Interviewer: The target is a dinitrogenase iron-molybdenum cofactor biosynthesis domain-containing protein from Archaeoglobales: MRIAATTLKGGIDDIVTPQFGRTATFTIVDYDGGVKNVEVVENRAASQSSGAGIAAAQMLVDKKVEVLLTGHVGPKAMNVLRAAGIRAFVAEGLRVRDAVEKLLKGELEEITAPSSGMGKGMGRGMGGGRGRGMGGGMGGGRWR

The starting nanobody, numbered sequentially along its chain, is: EVQLVESGGGLVQAGGSLRLSCVASGIIIENYILAWYRQPPGNERDWVATILGGHPFYADSVKGRFTVSRDNAKNTLYLQMNSLEPEDTATYYCWDERNRIWGQGTLVTVSS

This is the structural model for those sequences.
């Protein structure tokens, strides 16, 4: 499975950054019973005046990414990802290594609706299937 | 309403095999992340295996012995458990990541 994480410097031990379209790099992990390869790719779309999210999403499509680990995805980028069958998950603030482990355990919240990243953790509600939460609990039957 | 119903648990001797089933309703499992967890007596739930995007993933403790699969026509997730050991004794649960729902569980007891 080919997994992309939004990162700053990149690498399996770097931190997943909150913004998709303007992230500095993508860390691309090939996972098959373990980490088989780690590739760091510069996000050339980050400097665009507009359409950075769409261009970044298209790059992931071209790289044959199946899963995206990030914080927030804008509406136009989300449309590209969804149309390509790329599933996105909330993993900001986690090391890429730890985010991949949580992904495989089904512990990360899937991003099913776009968000701007504004109001994270403060004064901003999420309804229905648009909720964002880091470390949504396994064990003990917690529902959120 | 989303429901997950596990079955196929029972008593088996060490070295034996069992196949667990998780029948889903209210979702189309092909589009979801489904996982198997287990809770040994007196312990927390531990991750066992996941299907994500048609790819199977396993905890190190079960790799090579257990196989997770799905039958989309039956809307059913399976766990084939081979070479069972007493340490595999647990209640096995199906987990739906998106809806954050557990099944009721099925008990597996492996005797020496």

Designer: Every structure and binding outcome here is a computed prediction, not a measurement.

Interviewer: The binder's Thr50, in CDR2, lies against the target's Leu104 and hydrogen-bonds to its backbone. Does T50V bring stronger predicted binding than the starting design?

Designer: No, predicted binding weakens sharply, and the starting design remains the incumbent. The variant has no reliable pose. Valine has nearly threonine's shape but lacks its hydroxyl, so that hydrogen bond is probably important.

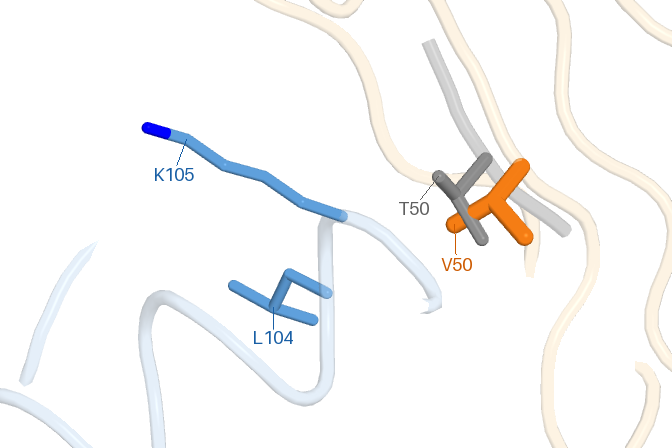
T50V beside the target's Leu104 and Lys105, with the old side chain gray, the new one orange and target residues blue. These views use one predicted model apiece and draw its polar contacts as dashes; only those that persist from model to model count as bonds in the text.

Interviewer: Tyr32, in CDR1, only grazes the target's Arg87. Which is predicted to bind more tightly, Y32A or the incumbent?

Designer: The Y32A variant, which becomes the incumbent. Alanine also just grazes Arg87, but the pose shifts and the binder's Ile33 now packs against that arginine. The gain may come from this repositioning.

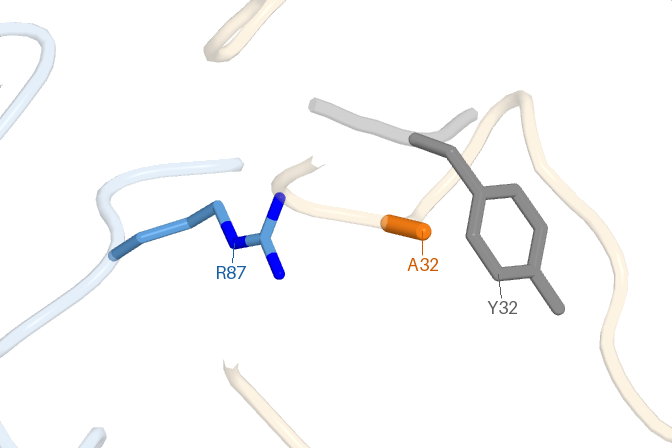
Y32A with the target's Arg87.

Interviewer: Arg98, in CDR3, forms a salt bridge with the target's Glu110 but sits near its positively charged Arg87. Is R98K tolerated without loss of predicted affinity?

Designer: Yes, predicted affinity is about unchanged, and we keep arginine. Lysine makes no lasting contact with the target. Perhaps losing the attraction and escaping the repulsion roughly cancel.

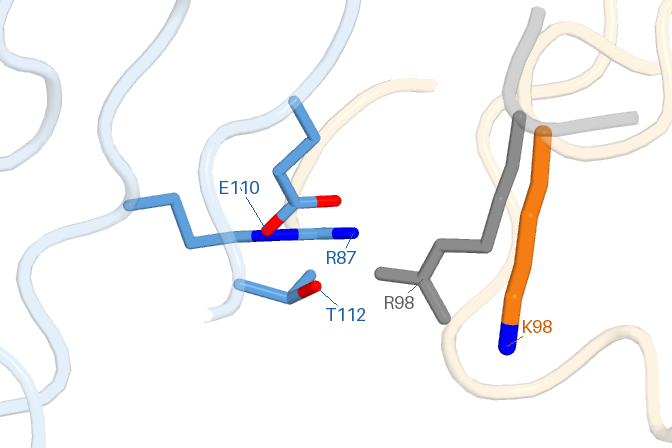
R98K with the target's Arg87, Glu110 and Thr112.

Interviewer: Asn31, in CDR1, hydrogen-bonds through its own backbone to the target's Arg87. Does N31D strengthen predicted binding?

Designer: No, it matches the incumbent in the prediction and is not adopted. Aspartate keeps the backbone bond, while the binder's Trp102 loses contact with the target's Gly129. The new negative charge forms no salt bridge with Arg87, which may be why it adds nothing.

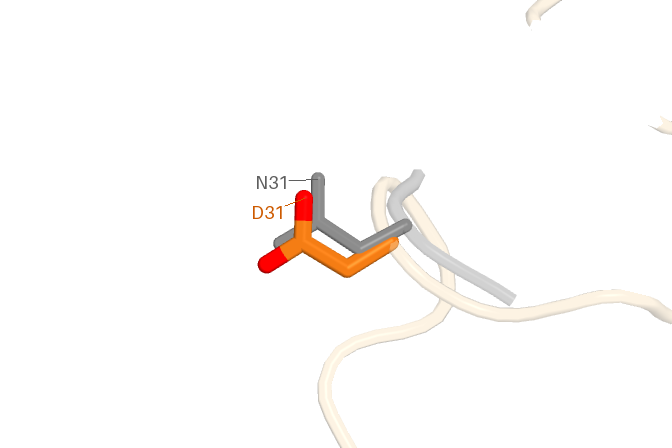
N31D, with no target residue close enough to be drawn.

Interviewer: Return to the binder's Arg98, between the target's Glu110 and Arg87. Which has the tighter predicted binding, R98Y or the incumbent?

Designer: The incumbent does. The pose shifts, tyrosine rests against the target's Arg124 instead, and the binder's Trp102 leaves the target's Gly129. Lysine lost the salt bridge without penalty, so the likelier cause is the loss of positive charge or the arrival of a bulky ring.

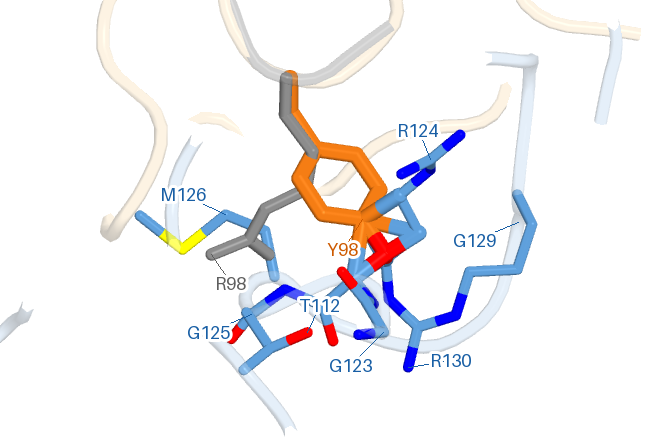
R98Y, with the old binder laid onto the new pose, near the target's Arg124 and neighbouring residues.

Interviewer: Next is L52W+R98H. Leu52, in CDR2, packs against the target's Met1 and Leu103, and Arg98 has its salt bridge to Glu110. Is the pair tolerated in the prediction?

Designer: No, a great deal of predicted affinity is lost, and the pair is dropped. No dependable pose emerges. Tryptophan could crowd the hydrophobic patch, and histidine is shorter than arginine and mostly uncharged, but this variant cannot separate their effects.

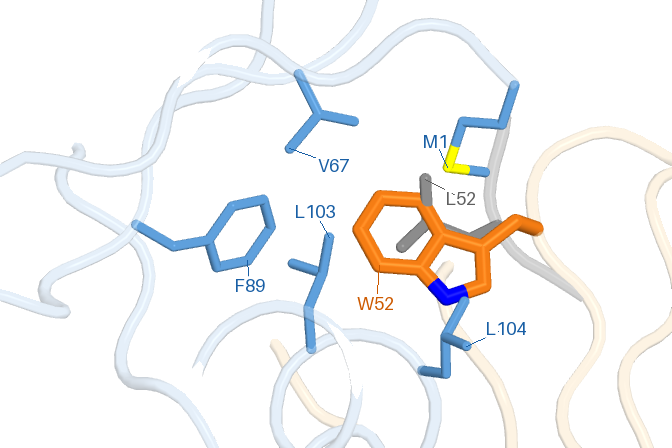
The L52W mutation with the target's Met1, Val67, Phe89, Leu103 and Leu104.

Interviewer: Phe57, in CDR2, nestles against the target's Met1, Tyr31 and Leu104. Does F57W give stronger predicted binding?

Designer: No, modelled binding is far weaker, so phenylalanine stays. The variant finds no convincing placement on the target. I infer that this hydrophobic site suits a single ring and cannot readily take the larger indole.

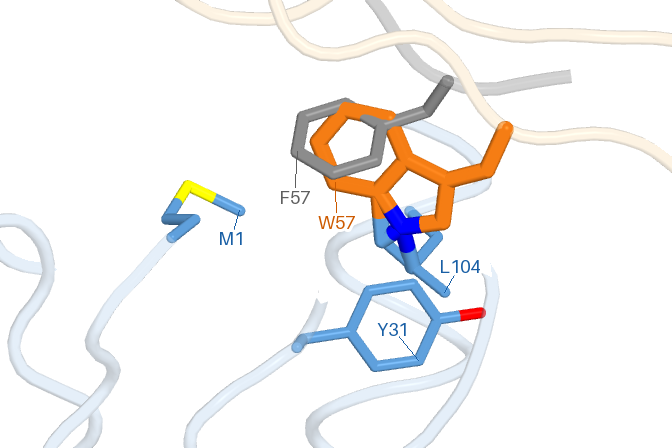
F57W with the target's Met1, Tyr31 and Leu104.

Interviewer: L52G removes the binder side chain that touches the target's Met1 and Leu103. Which is expected to bind more tightly, this variant or the incumbent?

Designer: The incumbent, by a wide margin. With glycine the pose cannot be predicted with confidence. The mutation probably leaves the hydrophobic patch uncovered and may also loosen CDR2.

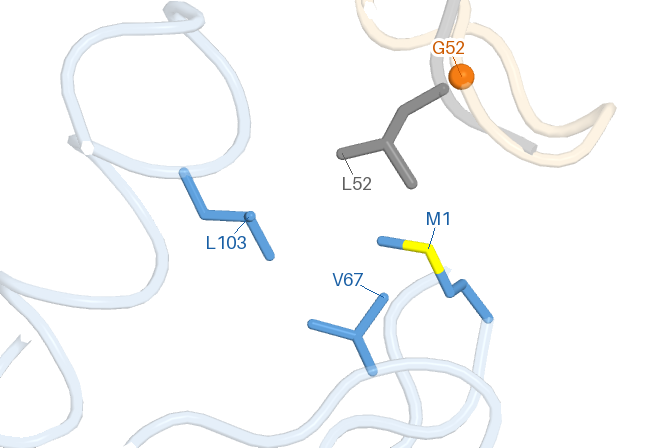
L52G laid onto the earlier design's pose, with the target's Met1, Val67 and Leu103.

Interviewer: Now N31D+I33V, both in CDR1. Asn31 has its backbone bond to the target's Arg87, and Ile33 packs against Arg87 and Phe89. Is predicted affinity preserved?

Designer: Yes, it even improves, and this variant becomes the incumbent. Asp31 keeps the backbone bond, while Val33 packs only on Phe89. The binder's Leu52 now reaches Phe89 too, and its Glu97 meets the target's Glu109. Since N31D alone was neutral, the smaller valine probably helps the surfaces settle together, though it may need the aspartate to do so.

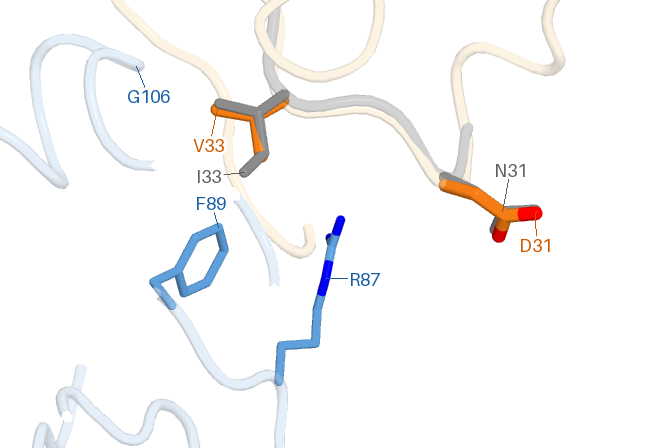
N31D+I33V with the target's Arg87, Phe89 and Gly106.

Interviewer: The binder's Asp31 now supplies that backbone bond to the target's Arg87. Does D31L bring stronger predicted binding?

Designer: No, predicted binding weakens, and aspartate stays. The backbone bond survives, but the pose shifts. The contacts do not explain the loss, though a small polar residue such as asparagine or aspartate may suit this loop better than a greasy one.

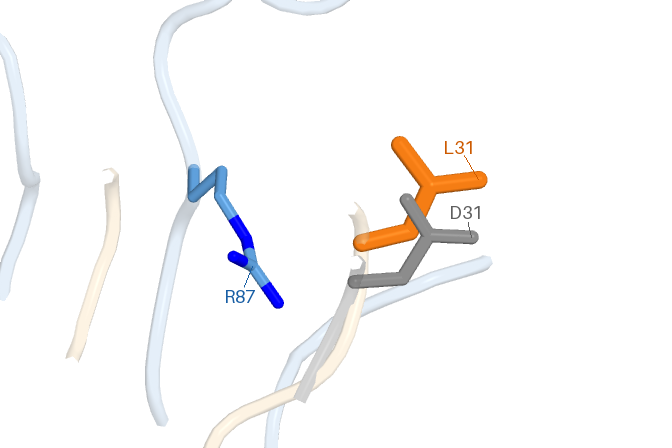
D31L with the target's Arg87.

Interviewer: Ala35, at the end of CDR1, just brushes the target's Lys105. Between A35N and the incumbent, which is the tighter predicted binder?

Designer: The incumbent, and the gap is large. Asparagine only skims the target's Leu104, Lys105 and Gly106. The pose moves, and the binder's Leu52 loses the target's Phe89. New contacts do appear, from binder Arg45 to target Trp143, Trp47 to the Leu104 backbone, and Arg98 to Thr112, but they do not compensate. There is probably too little room here for a larger, polar side chain.

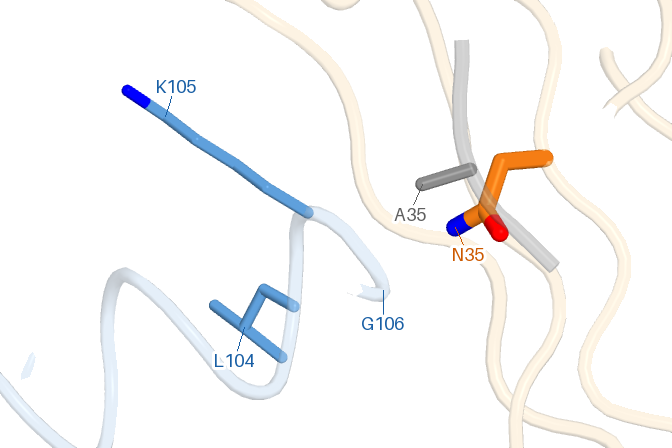
A35N with the target's Leu104, Lys105 and Gly106.

Interviewer: Pro56, in CDR2, has no persistent contact with the target. Is P56T tolerated without loss of predicted affinity?

Designer: Yes, and predicted affinity rises, making this the incumbent. Threonine makes no persistent contact either, and the binder's Leu52 stops touching the target's Met1, so contacts do not account for the gain. Replacing proline may let the backbone relax between the binder's His55 and Phe57.

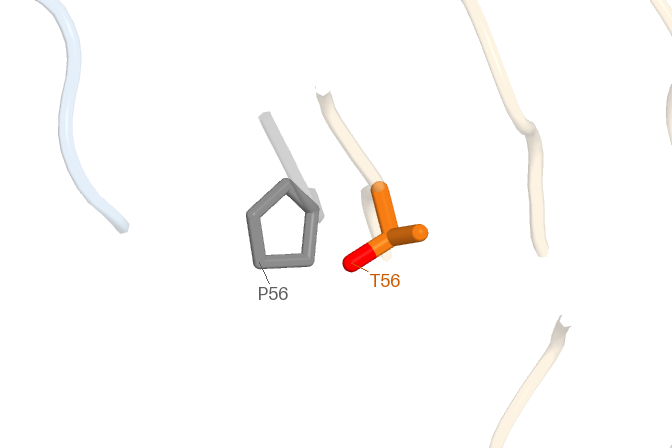
P56T, with no target residue near enough to be drawn.

Interviewer: The binder's Ala32 lies in faint contact with the target's Arg87. Does A32H strengthen predicted binding?

Designer: Yes, stronger binding is predicted, and A32H is carried forward. The pose shifts, yet histidine also hardly touches Arg87. Alanine beat tyrosine and histidine now beats alanine, so size alone is no explanation. This position may act through the shape of CDR1.

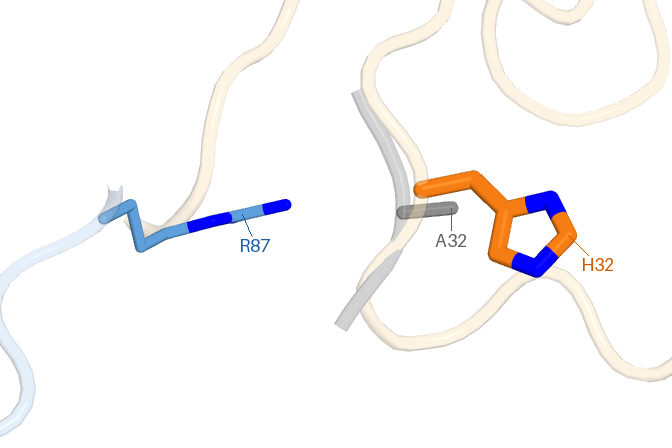
A32H with the target's Arg87.

Interviewer: Arg100, in CDR3, lightly touches the target's Glu107, Arg132, Gly133 and Met134. Which is predicted to bind more tightly, R100K or the incumbent?

Designer: Neither; they look equivalent, and arginine stays. The pose shifts and lysine just brushes the target's Glu109. Both side chains are positive and only loosely engaged, so this position probably contributes little specific contact.

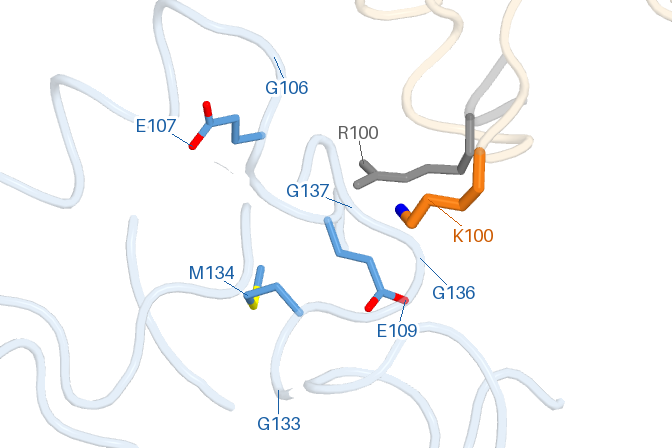
R100K with nearby target residues, including Glu107, Glu109, Gly133 and Met134.

Interviewer: Consider L52W+H55Y in CDR2. Leu52 now packs against the target's Phe89 and Leu103, while His55 lies on its Met1 and hydrogen-bonds to its Glu66. Does predicted affinity hold up?

Designer: No, it falls steeply, and the incumbent stands. Tryptophan touches the target's Met1, Val67 and Arg87 as well as Phe89 and Leu103. Tyrosine keeps histidine's contacts and also packs on Glu66. But the pose shifts, and the binder's Glu97 loses the target's Glu109. Broader contact need not mean a better fit. I suspect the tryptophan's bulk, although this pair alone cannot establish that.

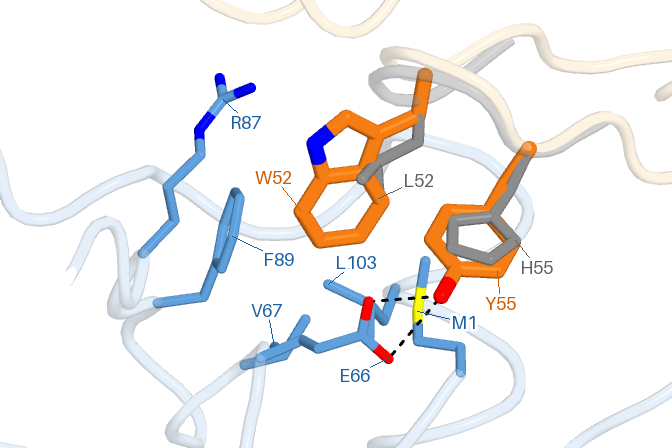
L52W+H55Y, with the old binder laid onto the new pose, beside the target's Met1, Glu66, Val67, Arg87, Phe89 and Leu103.

Interviewer: D31P+L52G changes the binder's Asp31, backbone-bonded to the target's Arg87, and its Leu52, set against Phe89 and Leu103. Does stronger predicted binding result?

Designer: No, predicted binding is much weaker, and neither mutation is kept. There is no trustworthy pose. L52G alone did similar damage in an earlier design, so it could be sufficient here. Proline constrains the backbone, but its own effect is unknown.

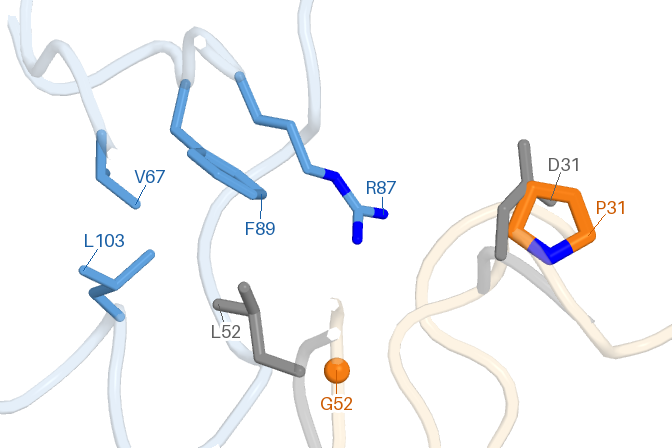
D31P+L52G laid onto the earlier design's pose, with the target's Val67, Arg87, Phe89 and Leu103.

Interviewer: The binder's Val33 rests on the target's Phe89. Which should bind more tightly by prediction, V33N or the incumbent?

Designer: The incumbent does. The pose shifts, and asparagine makes only glancing contact with the target's Arg87, Phe89, Leu103 and Gly106. A polar amide is probably a poorer partner for the aromatic ring than a branched hydrocarbon.

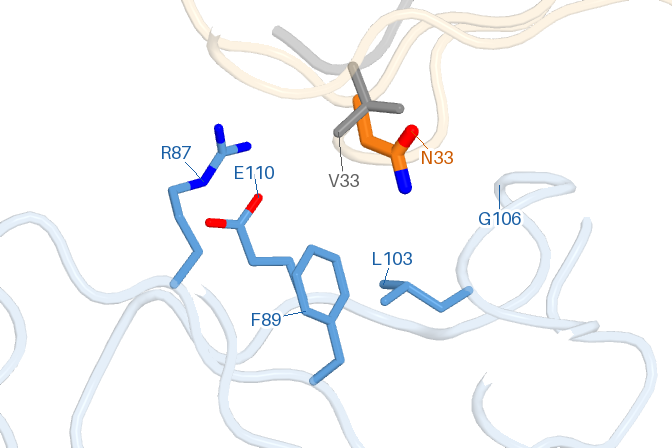
V33N with the target's Arg87, Phe89, Leu103, Gly106 and Glu110.

Interviewer: The binder's His55 touches the target's Met1 and hydrogen-bonds to its Glu66. Is H55Y on its own tolerated without loss of predicted affinity?

Designer: Yes, predicted affinity is essentially unchanged, and histidine stays. Tyrosine preserves both interactions and adds packing on Glu66, so either polar ring seems able to do the job. That points to tryptophan as the main liability in L52W+H55Y.

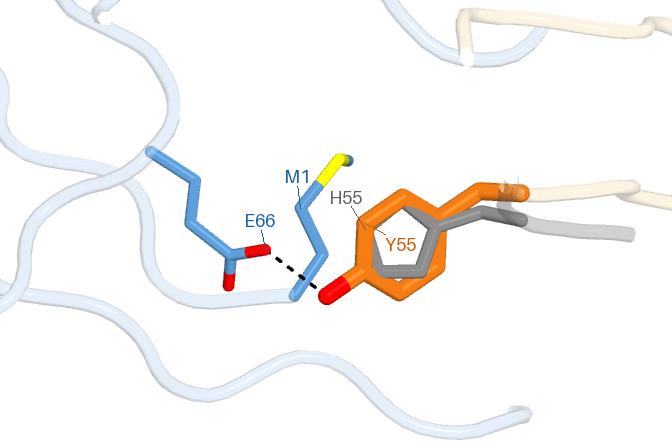
H55Y with the target's Met1 and Glu66.

Interviewer: Which design is best overall?

Designer: The one carrying N31D+Y32H+I33V+P56T, which is predicted to bind far better than the start and has a confidently modelled interface. Its sequence is: EVQLVESGGGLVQAGGSLRLSCVASGIIIEDHVLAWYRQPPGNERDWVATILGGHTFYADSVKGRFTVSRDNAKNTLYLQMNSLEPEDTATYYCWDERNRIWGQGTLVTVSS

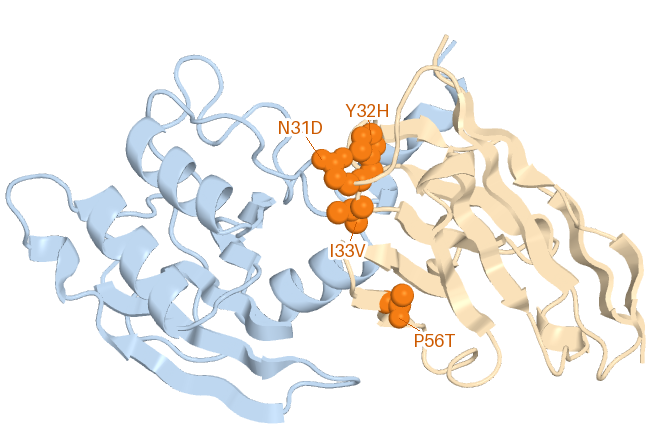
The whole final complex, with the target pale blue, the binder pale orange and the side chains that differ from the start as orange spheres.

Interviewer: What does this target want from a binder?

Designer: The predictions favor close-fitting hydrophobic side chains on the target's Met1, Tyr31, Phe89, Leu103 and Leu104, supplied by the binder's Val33, Leu52 and Phe57. They also favor hydrogen bonds to the target's backbone along the helix and the loop after it, with Thr50's hydroxyl directed at Leu104. The binder's Tyr37, Trp95 and Glu97 bond to the backbone of Lys105, Gly106 and Glu110 respectively, and Trp47 covers Leu104 and Lys105, though none of those binder positions was varied.

Elsewhere on the binder, the predictions favor a small polar residue at 31, histidine at 32, alanine at 35 and threonine over proline at 56. Histidine or tyrosine serves at 55, and arginine or lysine at 98 and 100. They argue against removing the hydroxyl at 50, putting glycine or tryptophan at 52, enlarging the ring at 57, or placing leucine at 31, asparagine at 33 or 35, or tyrosine at 98.